# Design review: a minibinder for an Enterococcus faecalis IrrE-like protein

The target is the IrrE N-terminal-like domain-containing protein from Enterococcus faecalis, possibly a single domain of it.

Target sequence: MWSKIQRLIDELGVTIIERDELDTDGHYIAELNTIVLRSTLDEIGKICTLLHELGHACQHQHNYELYRITFALHSKMEYQADYYMIEQLLDSYMNLADLKPIEVNYVKFLDDMDLDYSHIETVKKILSDLIQPAI

Starting minibinder: SKKERRILFLAYAILRKQGKEKEAAELAKNIFDGKLVKKDDKYYYYDKDGNLIFRLSKYFFFFR

In silico complex, binder last:
Amino acid sequence: MWSKIQRLIDELGVTIIERDELDTDGHYIAELNTIVLRSTLDEIGKICTLLHELGHACQHQHNYELYRITFALHSKMEYQADYYMIEQLLDSYMNLADLKPIEVNYVKFLDDMDLDYSHIETVKKILSDLIQPAI
Amino acid sequence: SKKERRILFLAYAILRKQGKEKEAAELAKNIFDGKLVKKDDKYYYYDKDGNLIFRLSKYFFFFR
């Protein structure tokens, strides 16, 4: 993951700096060709934010091939971050309510967690993996 | 709120993974009875008597 991101940084000629005092998680400064990241982001948060800002750098430089690659990586990282979040929420949901995986209602869970129904397939996958016993 | 519920459920999982079982148990005992405060880059959760149950950096929560 990081090697692909480093290649994008190198090809775009972007400088990366981290600061505590940001209004947002990150920002692309076109005049300096520099991305500023909030230093307190976790590893996944930094990767996702960096890919978002690299997309701005691609657009500024009119580099459509790197934009397509950057967008694909960003989408993959967002999916992985959502998957991890839902996995943690399901663990807490089942533990706090003393539910077995088969007892979890997908739609009710998403409603209770204020999550979009587009996540329903992720919920199904996580629960089905828990229902199948280890061999 | 539902957004607060999501934060509390994430905190519960994080506390358990950190081995902070006492804090996790207190959170579960006081689920929705306490007060969640976001200050700077941290979340604070207090029981109904004003006792701090947990303080976690927001960086333990993925997207907000």
């Amino acid at each position: 993951m990081w090697s692909k991101i480093q290649r994008l940084i190198d090809e775009l000629g972007v400088t990366i700096i981290e600061r505590d005092e940001l209004d947002t998680d990150g920002h692309y400064i076109a005049e300096l060709n520099t991305i500023v990241l909030r230093s307190t982001l976790d590893e996944i948060g930094k990767i996702c934010t960096l890919l978002h800002e690299l997309g701005h750098a691609c657009q500024h430089q009119h580099n459509y091939e790197l934009y397509r690659i950057t967008f694909a990586l960003h989408s993959k990282m967002e999916y992985q971050a959502d998957y991890y979040m839902i996995e943690q929420l399901l663990d807490s949901y089942m533990n706090l309510a003393d539910l077995k995986p088969i007892e979890v209602n997908y739609v009710k869970f998403l409603d209770d967690m204020d999550l979009d129904y587009s996540h329903i397939e992720t919920v199904k996958k996580i629960l089905s993996d828990l229902i199948q016993p280890a061999i | 709120s539902k957004k607060e519920r999501r934060i509390l459920f994430l905190a519960y999982a994080i506390l358990r993974k950190q081995g902070k079982e006492k804090e996790a148990a207190e959170l579960a005992k006081n689920i929705f009875d306490g007060k969640l405060v976001k200050k700077d880059d941290k979340y604070y959760y207090y029981d109904k008597d004003g006792n701090l149950i947990f303080r976690l950096s927001k960086y333990f929560f993925f997207f907000r």

All structures and changes in binding described here are computational predictions, and none has been checked by experiment.

## Helix 2 and the face of helix 1

Round 1 makes the swap E26I in the binder's helix 2, and predicted affinity decreases against the reference, meaning the best design so far, here the starting one. Neither side chain keeps a contact with the target. Elsewhere, binder R6 gains packing against target M113, and binder F63 against target I44, so the contacts do not explain the decrease. E26 stays.

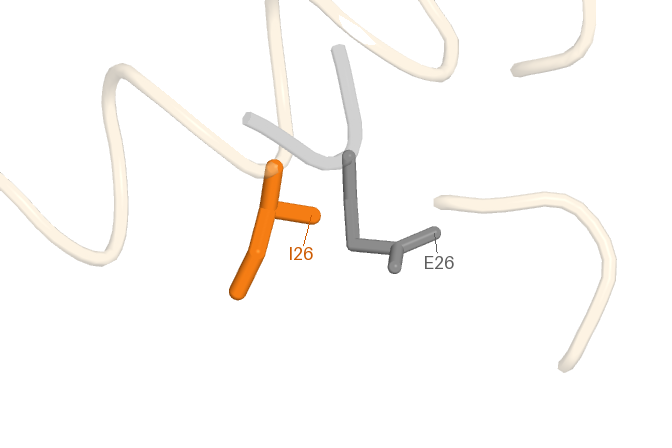
E26I, with the old side chain in gray and the new one in orange; target residues, blue in close-ups, are too distant to be drawn here. The close-ups each come from a single predicted structure, whose polar contacts are dashed; the discussion ignores those that don't recur across predictions.

In round 2, F9L in helix 1 decreases predicted affinity. Binder F9 rests against target S92, Y93, L96 and M113, and its backbone hydrogen-bonds to S92. Leucine keeps all of these partners. The likely difference is the quality of the fit, since a broad aromatic ring can cover this mostly nonpolar patch more fully than leucine can. The swap is dropped.

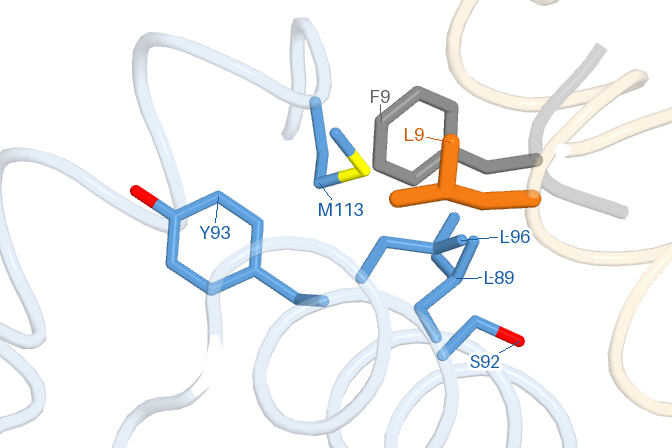
F9L among target L89, S92, Y93, L96 and M113.

Round 3 tries R16Y, further along helix 1, and the result is a large decrease in predicted affinity. Binder R16 forms a salt bridge with target D91 and lies against target N95. The tyrosine variant cannot be placed reliably on the target, so its contacts are unknown. Losing the positive charge opposite D91 is a plausible cause, and the reference keeps arginine.

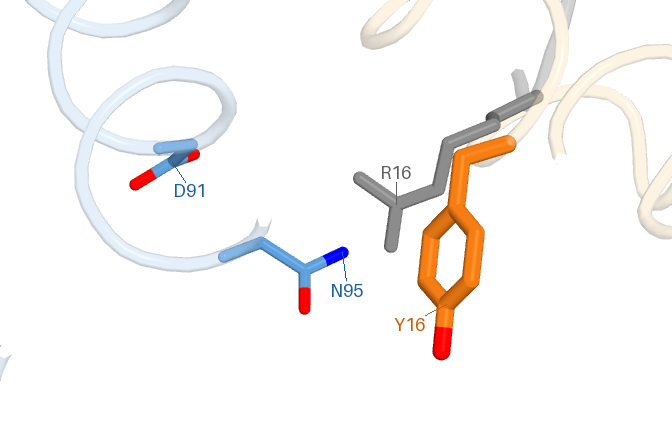
R16Y beside target D91 and N95.

With Y12S in round 4, predicted affinity decreases sharply. Binder Y12, also in helix 1, packs against target S92, N95 and L96 and hydrogen-bonds to N95. Again the model yields no trustworthy arrangement of the complex. Serine retains a hydroxyl but has neither the ring nor the reach, so it probably cannot supply either interaction. Y12 is retained.

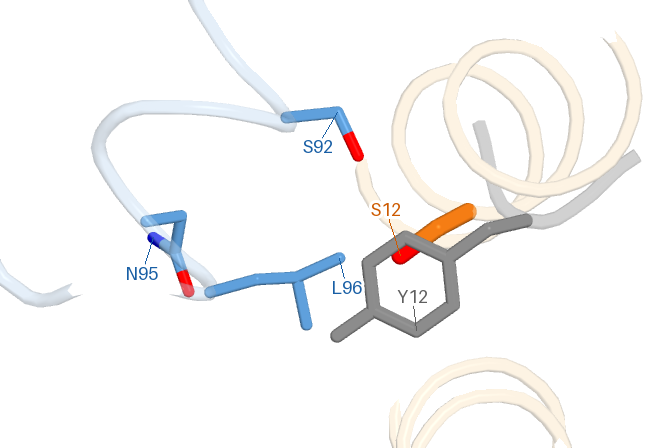
Y12S with target S92, N95 and L96.

## In and around helix 1

Round 5 combines I14Y in helix 1 with A25K in helix 2, and predicted affinity increases. Neither position touches the target consistently, before or after. The visible change is in the binder's C-terminal loop, where F61 gains packing against target Y84, M85 and Q88 while binder F63 leaves target A81. The swaps may act indirectly by changing how that loop sits, but their effects cannot be separated. Both enter the reference.

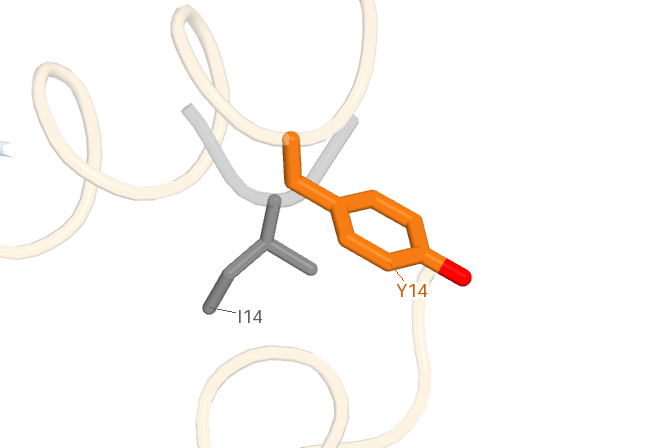
I14Y, with no target residue near enough to be drawn.

L10V, the helix 1 swap of round 6, brings a steep decrease in predicted affinity. Binder L10 lies against target M85 and L89, whereas valine meets Q88 and L89 and loses M85. Binder F61 also loses target Q88, and binder F62 loses target D42, although binder R6 gains packing with target M113 and a salt bridge to D114. Valine is shorter, branches next to the backbone and suits a helix less well, so the cost may lie in both reach and local geometry. Leucine remains.

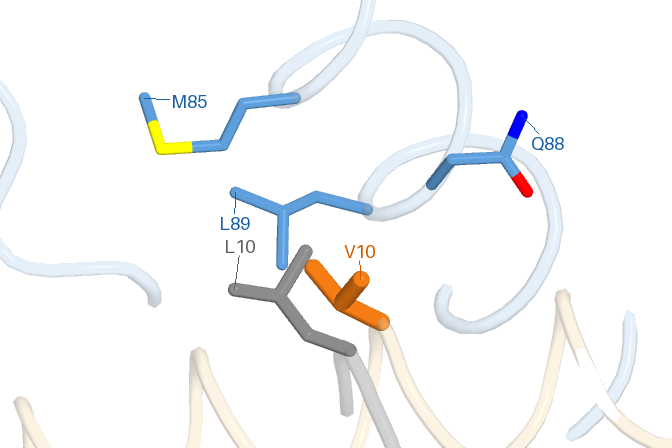
L10V with target M85, Q88 and L89.

Round 7 changes the neighboring residue with A11G, and predicted affinity increases. Neither alanine nor glycine has a lasting target contact. Binder R6 gains packing against target M113 and a salt bridge to D114, binder D40 comes against target R38, and binder F62 loses target D42. Glycine usually destabilizes a helix, but removing a methyl group might let this one settle differently. That is conjecture, and the same R6 gains accompany a decrease in round 6. G11 is carried forward.

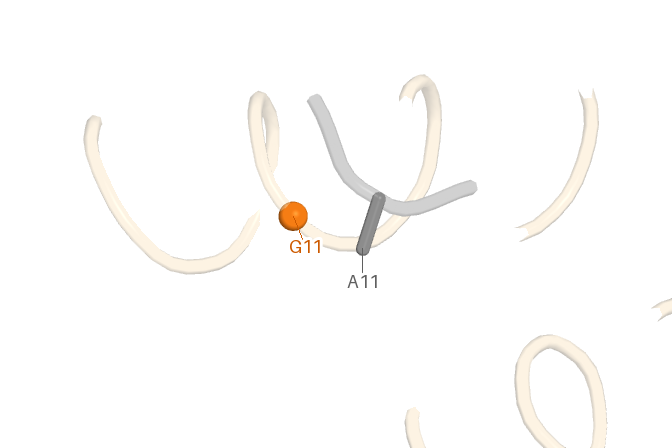
A11G, with no target residue within drawing distance.

In round 8, I31M in a binder loop increases predicted affinity. Isoleucine has no regular target partner, while methionine just grazes target L96. A longer, flexible side chain may extend the nonpolar cover that binder F9 and Y12 give this leucine, though so light a contact is only a tentative explanation. M31 joins the reference.

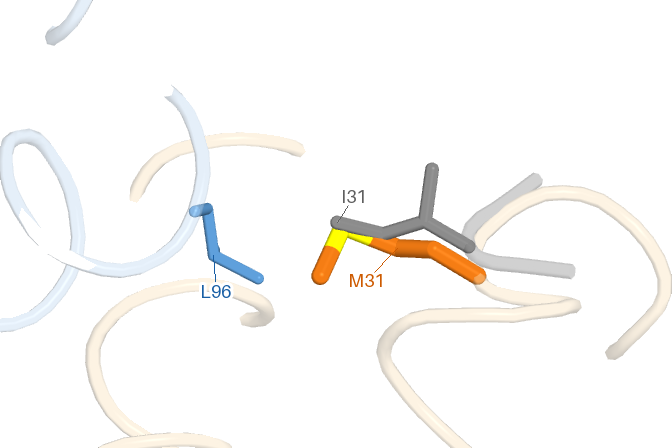
I31M near target L96.

## The C-terminal loop and helix 1

Round 9 pairs R16T in helix 1 with F61V in the C-terminal loop, and predicted affinity decreases greatly. Threonine gives up the salt bridge to target D91 and the packing against N95. Valine gives up the ring's contacts with target A81, Y84, M85 and Q88. Binder D40, Y59 and F62 also lose packing with target R38, D25 and C48 respectively, while binder S57 gains a hydrogen bond to target D42. Both new side chains seem too short for their sites, but neither can be blamed alone. Both are discarded.

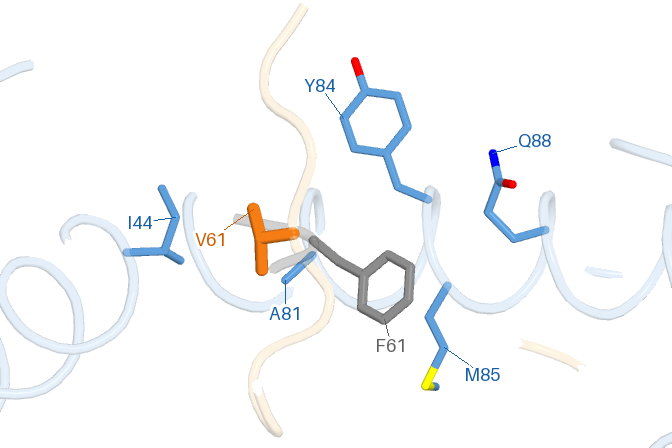
F61V with target I44, A81, Y84, M85 and Q88.

F9L returns in round 10, now on the updated reference, and predicted affinity again decreases. Leucine still meets target S92, Y93, L96 and M113 and keeps the backbone hydrogen bond. Nearby, binder R5 gains a salt bridge to target D112, binder R6 loses its bridge to target D114, and binder A13 comes away from target Q88. The same result in two backgrounds supports a preference for the ring, and F9 stays.

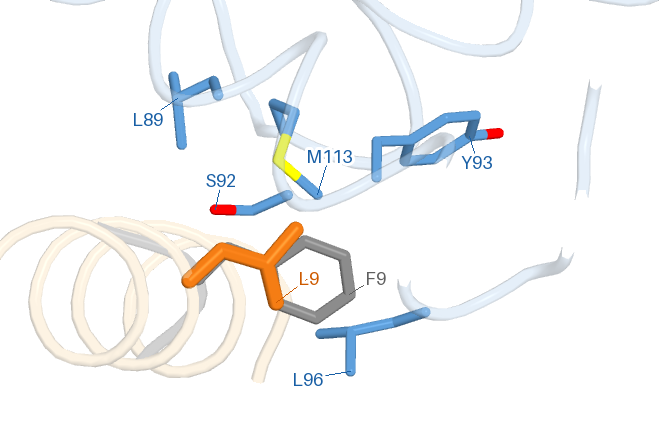
F9L surrounded by target L89, S92, Y93, L96 and M113.

Round 11 introduces A13M in helix 1 and leaves predicted affinity about the same. Binder A13 packs against target Q88, and its backbone hydrogen-bonds to target S92. Methionine keeps the packing without that bond, and the salt bridge from binder R64 to target E87 also disappears. There appears to be room for a flexible, longer side chain but no net benefit, so the reference keeps alanine.

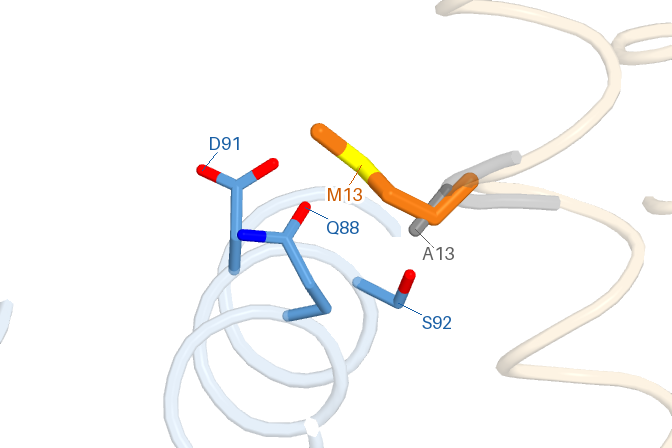
A13M beside target Q88, D91 and S92.

In round 12 the swap is L10I, and the decrease in predicted affinity is large. Isoleucine holds on to target L89 but, like valine, loses M85. Binder K2 loses its salt bridge to target D111, and binder D40 loses both its packing and its salt bridge with target R38, while binder K17 gains packing against target Q88. Isoleucine and leucine are the same size, which points to shape: branching next to the backbone probably keeps both replacements from reaching M85. L10 is kept.

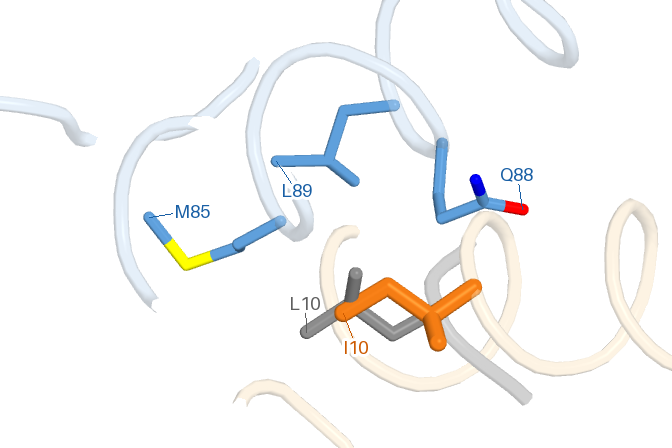
L10I with target M85, Q88 and L89.

## Strand 2, the helices and the loops

K42R, in the binder's strand 2, leaves predicted affinity essentially unchanged in round 13. Lysine only brushes target T40, whereas arginine hydrogen-bonds to its backbone. Meanwhile binder R64 loses its salt bridge to target E87. The two changes may cancel, or the new bond may be worth little in competition with water. The swap is not adopted.

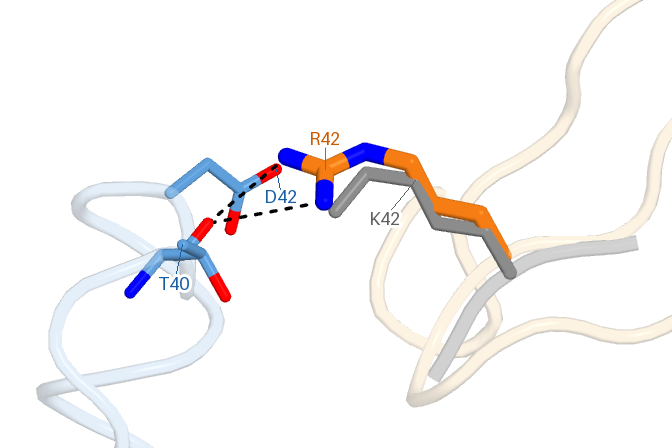
K42R near target T40 and D42.

Round 14 makes K17I in helix 1 together with A28M in helix 2, and predicted affinity decreases sharply. Each swap turns a glancing contact into fuller packing, I17 against target Q88 and M28 against target L96. However, binder Y12 loses its packing with target N95, and binder A13 loses both target Q88 and its backbone hydrogen bond to S92. The new side chains may nudge helix 1 out of position, though either swap could be responsible. Neither is retained.

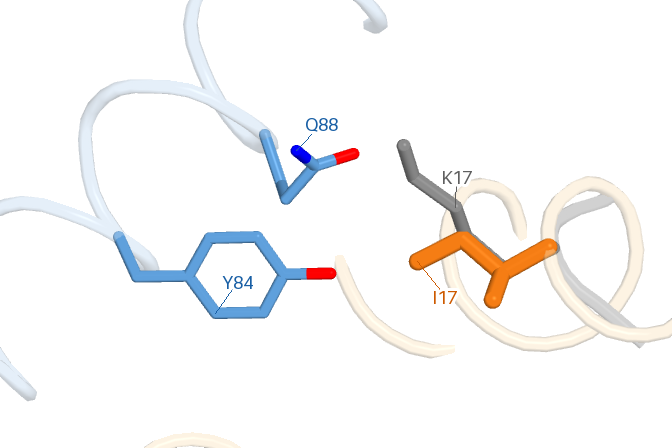
K17I with target Y84 and Q88.

Round 15 places F63K in the C-terminal loop, and predicted affinity holds roughly steady. Binder F63 lies against target M1, I47, C48 and M77, and lysine maintains none of these contacts. The contacts do not explain why this costs so little; the ring may contribute less than its surroundings suggest. The reference keeps F63.

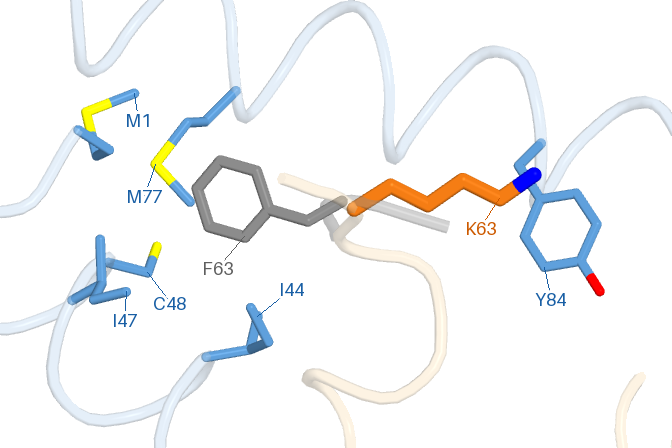
F63K with target M1, I44, I47, C48, M77 and Y84.

Round 16 combines F9L in helix 1 with the loop swap M31V, giving a large decrease in predicted affinity. Leucine once more keeps the partners of binder F9, while valine loses methionine's faint contact with target L96. As in round 10, binder R5 gains a salt bridge to target D112 and binder R6 loses its bridge to target D114. The decrease exceeds that of F9L alone on the same reference, suggesting that M31V adds a cost, at least alongside L9. Both swaps are dropped.

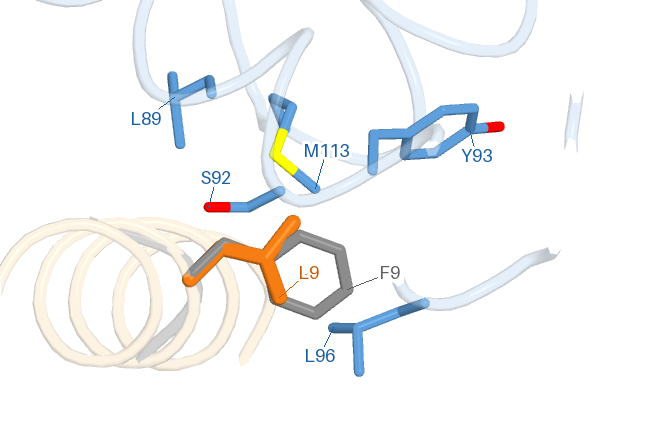
F9L shown with target L89, S92, Y93, L96 and M113.

## The assembled interface

The best design overall is the reference from round 8, carrying A11G, I14Y, A25K and I31M. Its predicted affinity is far higher than that of the starting design, and its interface is modelled with confidence. Of the new residues, only M31 is seen to reach the target, and only lightly, so much of the gain is probably indirect.

Final minibinder: SKKERRILFLGYAYLRKQGKEKEAKELAKNMFDGKLVKKDDKYYYYDKDGNLIFRLSKYFFFFR

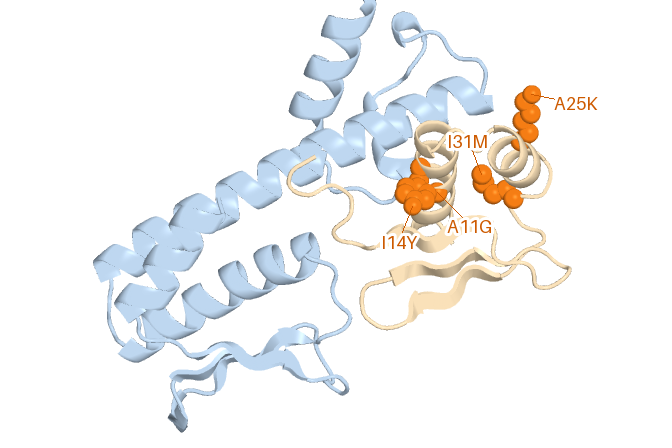
The whole final complex, with the target in pale blue, the binder in pale orange and the side chains that differ from the start as orange spheres.

## What this target wants from a binder

The predictions favor a helix that lays well-fitted nonpolar side chains over target M85, L89, Y93, L96 and M113. On the binder, that means an aromatic ring at position 9, leucine at 10 to reach target M85, and tyrosine at 12 to combine packing with a hydrogen bond to target N95. Positive charges flank this core, with binder R16 pairing with target D91, and binder K2 and R6 with target D111 and D114. Of these three, only R16 is tested by a swap.

The binder's C-terminal loop forms a second patch. F61 covers target A81, Y84, M85 and Q88, and a large aromatic side chain looks suitable there, although it is only changed as part of a pair. The roles of binder Y59, F62 and R64 rest on modelled contacts alone. Around these patches, the predictions favor glycine at binder position 11, methionine at 31, and Y14 together with K25.

They argue against leucine at binder position 9, valine or isoleucine at 10, a small side chain at 12, loss of the charge at 16, isoleucine at 26, and I17 combined with M28. Binder positions 13, 42 and 63 each tolerate the one swap tried, without benefit. Added contacts do not reliably raise predicted affinity, so the predictions favor preserving the fit of helix 1 and varying the positions around it.